# Mutating a minibinder against a pyridoxamine 5'-phosphate oxidase family protein

The target is a pyridoxamine 5'-phosphate oxidase family protein from an Anaerolineae bacterium.

Target sequence: MTSAPHEPRRTRPDIPKEYGIPDDETDMVERGWVVEQLTSARHYWLITSYPDGRPHTVPSWGSWIDNRLYFSGGDMTRHAKNLLVNPTMIAHLESGDRVVIVYGRAERANDLPPDLLARIEADYAVKYGAGEGAQFALIPEKVLAWTTYPNTPTRFLFD

Starting binder sequence: SSSSKKERAQQMQMLEKRRKKLKEIIERIEKLIEELDDDDEEDKERKEELEEALKKLKEALHETEQEMMDVAAMDRQ

All structures and outcomes here are computational predictions, and none has been measured.

## L to Q at position 22, R to K at position 46

What happens with one mutation in each of the binder's first two helices? Predicted affinity increases, and this candidate becomes the reference. Like the leucine, Q22 packs against target A125, but its amide also hydrogen-bonds to that residue's backbone, while binder R18 loses its own bond there. K46 rests against target D115 without arginine's salt bridge. The new hydrogen bond may explain the gain, though the mutations arrive together.

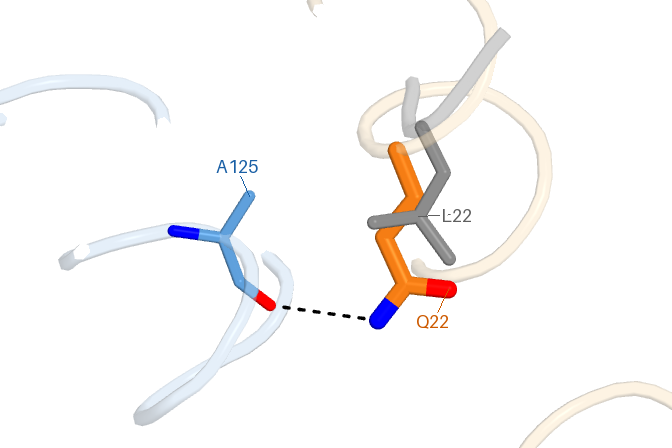
L to Q at position 22 beside target A125, with the old side chain gray, the new one orange and target residues blue. These views use one predicted model apiece and draw its polar contacts as dashes; the description keeps to bonds found in a majority of the models.

## Q to T at position 22, I to A at position 29

How does the binder fare with smaller side chains in its first helix? It underperforms badly in silico. T22 only grazes target A125, probably too short to make glutamine's hydrogen bond. A29 loses isoleucine's faint contact with target A118 and A122, and binder L57 and A60 lose their packing on target V126.

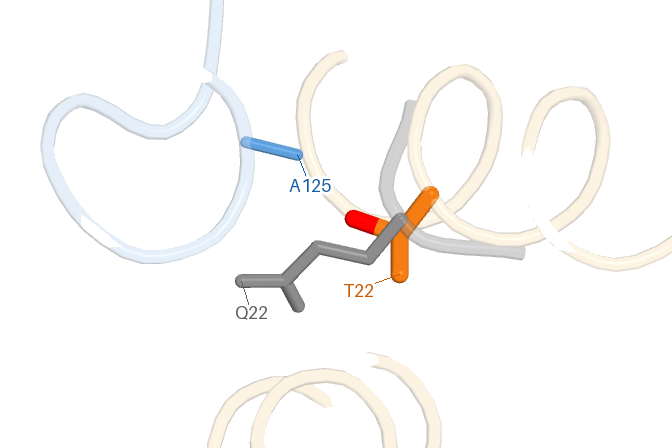
Q to T at position 22, with target A125.

## R to D at position 28, A to K at position 53

What if one helix gains an acid and the other a base? Predicted affinity decreases sharply, and the model cannot place the binder reliably. R28 forms a salt bridge with target E121, which aspartate would be expected to repel. A53 lies close to target R119 and A122, where lysine could bring both crowding and like charge.

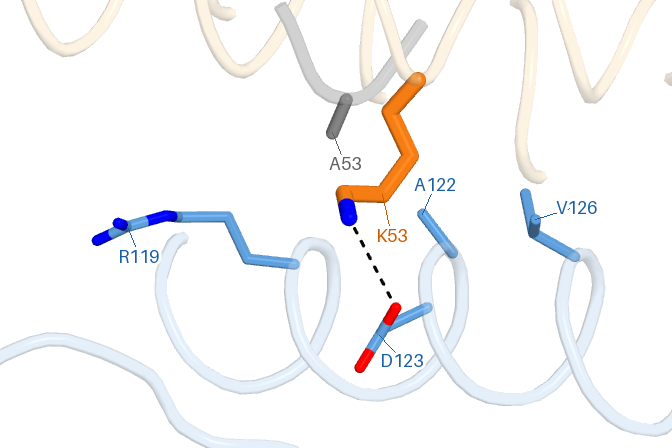
A to K at position 53, with target R119, A122, D123 and V126.

## Q to D at position 22, L to T at position 32

Do short, polar residues suit these sites in the first helix? The candidate is far inferior by the score, with no dependable binding arrangement. Aspartate cannot donate glutamine's hydrogen bond to the backbone of target A125, and threonine offers less nonpolar surface than leucine to target P114. Either could contribute.

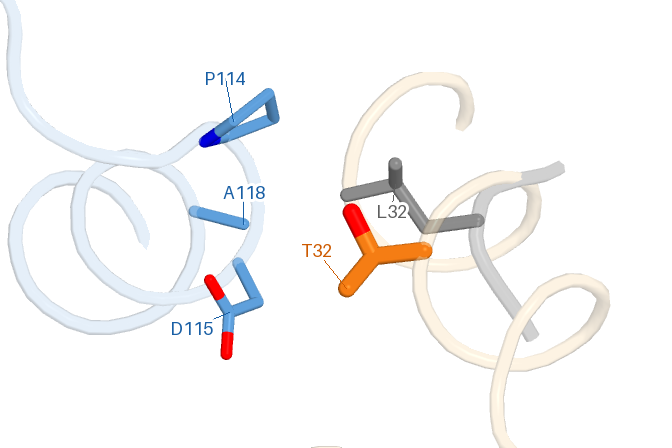
L to T at position 32, with target P114, D115 and A118.

## K to Y at position 21, L to F at position 57

What does an aromatic ring in each helix do? The pair is predicted to destabilize the complex severely, leaving its geometry uncertain. In the reference, K21 only brushes target G129, whereas L57 packs against target A122, A125 and V126. A rigid ring may fit that small hydrophobic patch poorly, although the tyrosine could share responsibility.

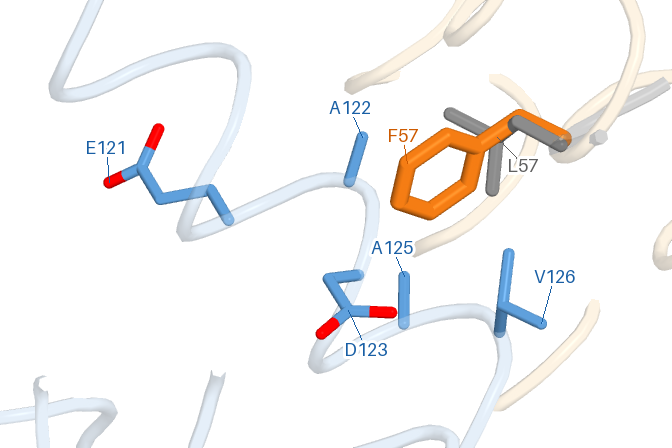
L to F at position 57, overlaid on the earlier design's pose, with target E121, A122, D123, A125 and V126.

## L to Y at position 32, E to Y at position 49

How do tyrosines perform at these sites? They underperform the reference in silico. Y32 keeps leucine's contact with target P114 and extends to D115. Y49 still packs on target R119 but gives up glutamate's salt bridge to it, while removing a negative charge near target D66 and D115. These mixed changes leave the cause unclear.

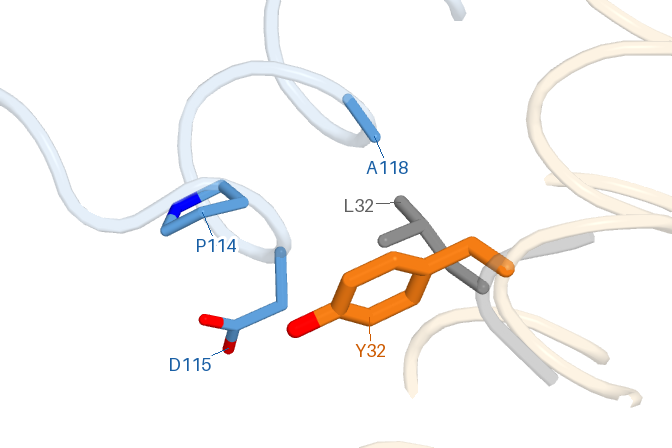
L to Y at position 32, with target P114, D115 and A118.

## R to Q at position 28, L to Y at position 32

And if the same tyrosine is paired with a neutral amide in the first helix? Predicted affinity decreases. Y32 again lies against target P114 and D115, while Q28 scarcely reaches target E121 and the salt bridge disappears. Losing that attraction is a plausible cost, but tyrosine appears in both this candidate and the previous one, so it is also suspect.

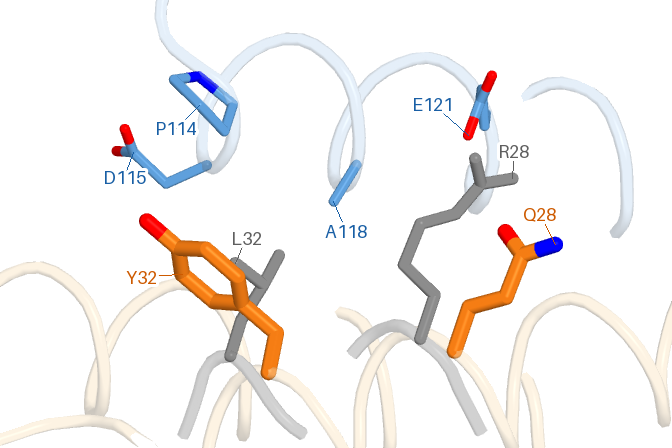
L to Y at position 32 and R to Q at position 28, with target P114, D115, A118 and E121.

## R to K at position 28, L to I at position 32

What comes of conservative mutations at the same positions? The candidate outperforms the reference in silico and replaces it, carrying K28 and I32 forward with Q22 and K46. Lysine preserves the salt bridge to target E121. Isoleucine only skims target P114 and A118, where leucine packs on P114. Binder E49 also no longer sits near target D115, which may ease repulsion; otherwise the contacts say little about the gain.

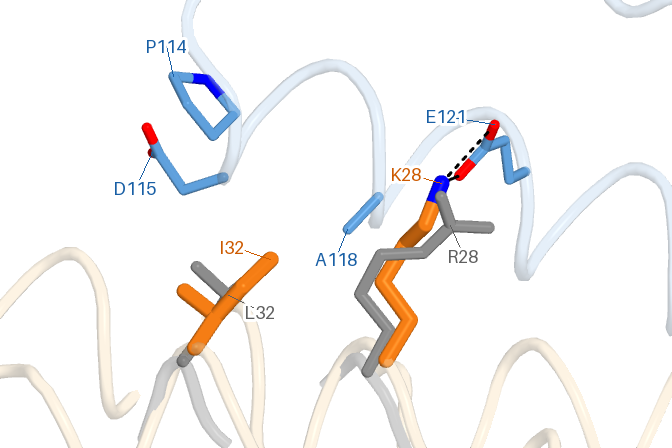
L to I at position 32 and R to K at position 28, with target P114, D115, A118 and E121.

## R to M at position 18, L to D at position 57

What if the first helix loses a charge and the second gains one? Predicted affinity decreases steeply, and no trustworthy placement emerges. Methionine replaces an arginine that rests on target G129. The likelier problem is aspartate, since putting a carboxylate against nonpolar target A122, A125 and V126 would strip away its water without offering a charged partner.

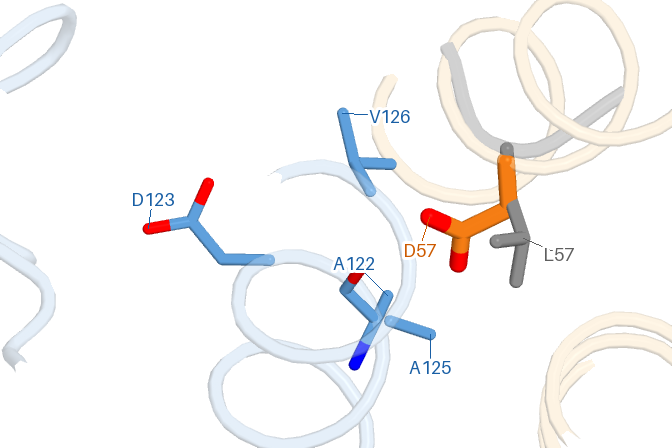
L to D at position 57, overlaid on the earlier design's pose, with target A122, D123, A125 and V126.

## I to L at position 32, L to S at position 57

How does restoring one leucine while replacing another turn out? The result is much inferior by the score. L32 regains its packing on target P114, and binder E49 again approaches target D115. S57 makes only glancing contact with target A122 and V126. Because an earlier reference accommodates L32, the lost hydrophobic packing at position 57 probably accounts for most of the drop.

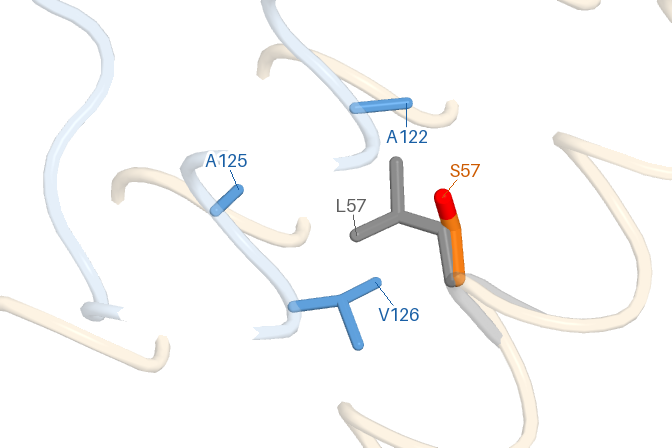
L to S at position 57, with target A122, A125 and V126.

## K to R at position 28, I to V at position 32

What does arginine do with valine one helical turn away? This combination is predicted to destabilize the complex. R28 keeps the salt bridge to target E121 and adds packing there. V32 settles against target D115 instead of skimming P114 and A118, and binder I25 picks up target A125. The contacts offer no clear reason for the decline.

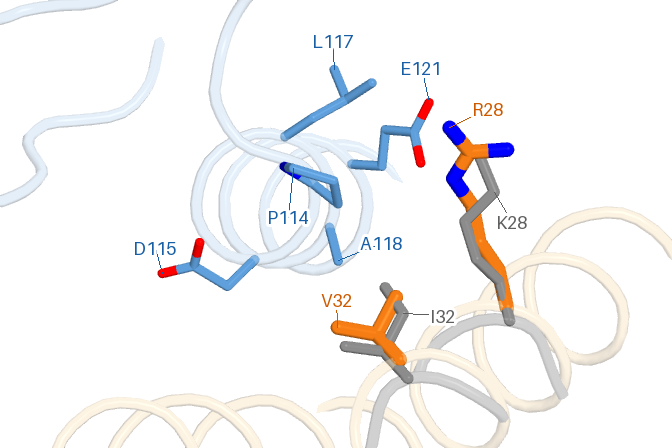
I to V at position 32 and K to R at position 28, with target P114, D115, L117, A118 and E121.

## Q to L at position 22, K to T at position 56

What follows when the starting leucine returns alongside a threonine in the second helix? The candidate underperforms in silico. L22 packs on target A125 but cannot hydrogen-bond to it. Binder R18 leaves target G129 to bond with the backbone of A125 and V126, and T56 packs on target V126, which lysine hardly touches. The result fits a preference for Q22, without isolating it.

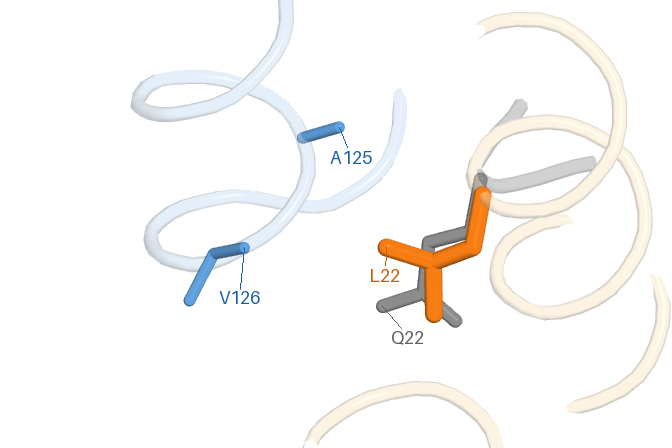
Q to L at position 22, with target A125 and V126.

## I to H at position 25, K to N at position 28

How does the first helix respond to histidine and asparagine? Predicted affinity decreases greatly. H25 keeps isoleucine's contact with target E121 but loses A122. N28 lies only loosely near target A118 and E121, without a salt bridge. Binder Q22 also loses both its packing and its hydrogen bond to target A125, suggesting that the disturbance spreads along the helix.

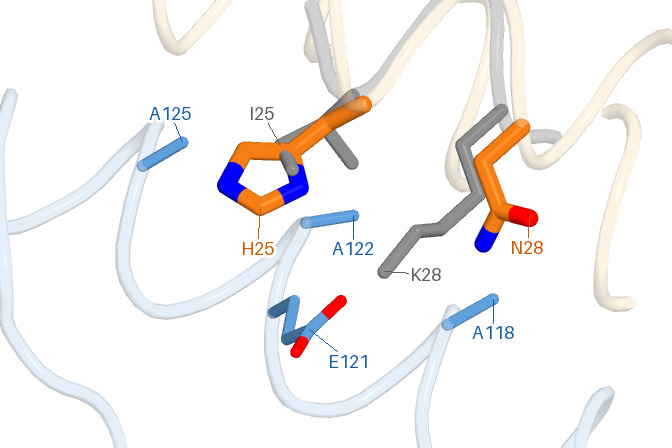
I to H at position 25 and K to N at position 28, with target A118, E121, A122 and A125.

## K to F at position 28, E to Q at position 49

What is the effect of neutralizing a charge in each helix? The candidate is inferior by the score. F28 packs on target A118 in place of the salt bridge to E121, and binder I32 now packs on target P114. Q49 stays against target R119, with a hydrogen bond replacing the salt bridge. The new contacts apparently do not repay what is lost.

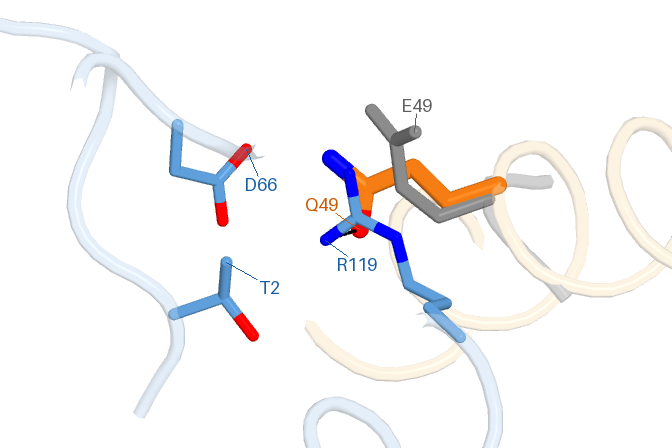
E to Q at position 49, with target T2, D66 and R119.

## R to F at position 18, I to H at position 25

What happens with two rings in the first helix? They underperform the reference in silico. F18 extends arginine's contact with target G129 to K127 and Y128, and binder K21 gains target A130 and G131. H25 packs on target E121 and A125 but again loses A122. Broader contact need not help, perhaps because polar histidine is a poor substitute for isoleucine against alanine.

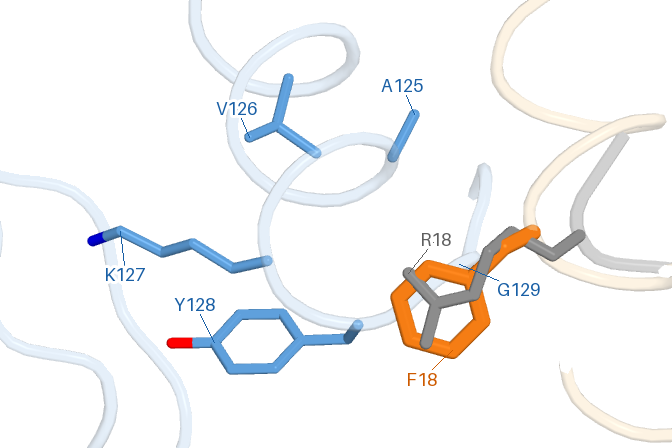
R to F at position 18, with target A125, V126, K127, Y128 and G129.

## K to Y at position 28, I to W at position 29

How do neighboring aromatic residues fare in that helix? They are predicted to destabilize the complex strongly, and the binder's placement becomes unreliable. Tyrosine removes the charge that pairs with target E121. Tryptophan is much bulkier than I29, which lightly touches target A118 and A122, and may hold the helices apart.

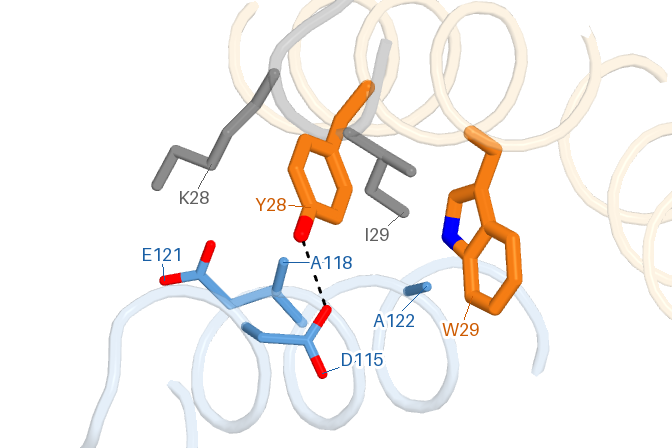
K to Y at position 28 and I to W at position 29, with target D115, A118, E121 and A122.

## K to R at position 21, E to L at position 49

What about arginine in the first helix and leucine in the second? Predicted affinity increases, and both mutations are kept. R21 retains lysine's packing on target G129, adds A130 and forms a salt bridge with target E121, which suits its broad, charged tip. L49 packs on target R119 without glutamate's salt bridge, so that bridge appears dispensable here. Neither mutation is tested alone.

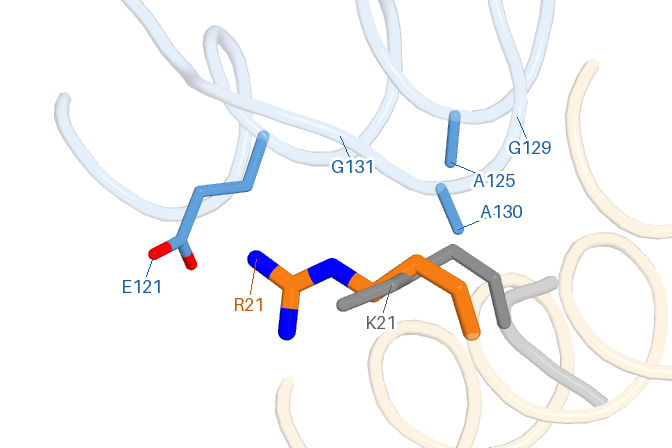
K to R at position 21, with target E121, A125, G129, A130 and G131.

## What the predictions favor for this target

The best design overall carries R21, Q22, K28, I32, K46 and L49. It is far superior to the start by the score, and its interface is modelled with confidence.

Final binder sequence: SSSSKKERAQQMQMLEKRRKRQKEIIEKIEKIIEELDDDDEEDKEKKELLEEALKKLKEALHETEQEMMDVAAMDRQ

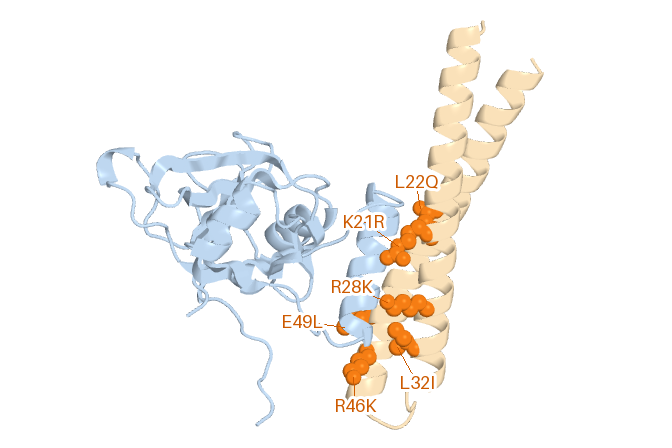
The whole final complex, with the target pale blue, the binder pale orange and side chains that differ from the start as orange spheres.

The predictions favor two binder helices lying against the target helix from P114 to Y128. Aliphatic side chains cover its small nonpolar residues: I25 meets target A122, and L57 meets target A122, A125 and V126, supported by A60 on V126. Binder K46, L49 and L50 cover target D115 and R119.

Among polar residues, the predictions favor positive charges at binder positions 21 and 28 to pair with target E121, and glutamine at 22 to hydrogen-bond to the backbone of target A125. Binder R18 and R21 rest on the following target loop. Isoleucine at 32 suffices despite its light contact.

Since every candidate pairs mutations, what to avoid is inferred: removing the positive charge at 28, short side chains at 22, histidine at 25, tyrosine at 32, added bulk at 29 or 53, and polar or aromatic replacements for leucine at 57.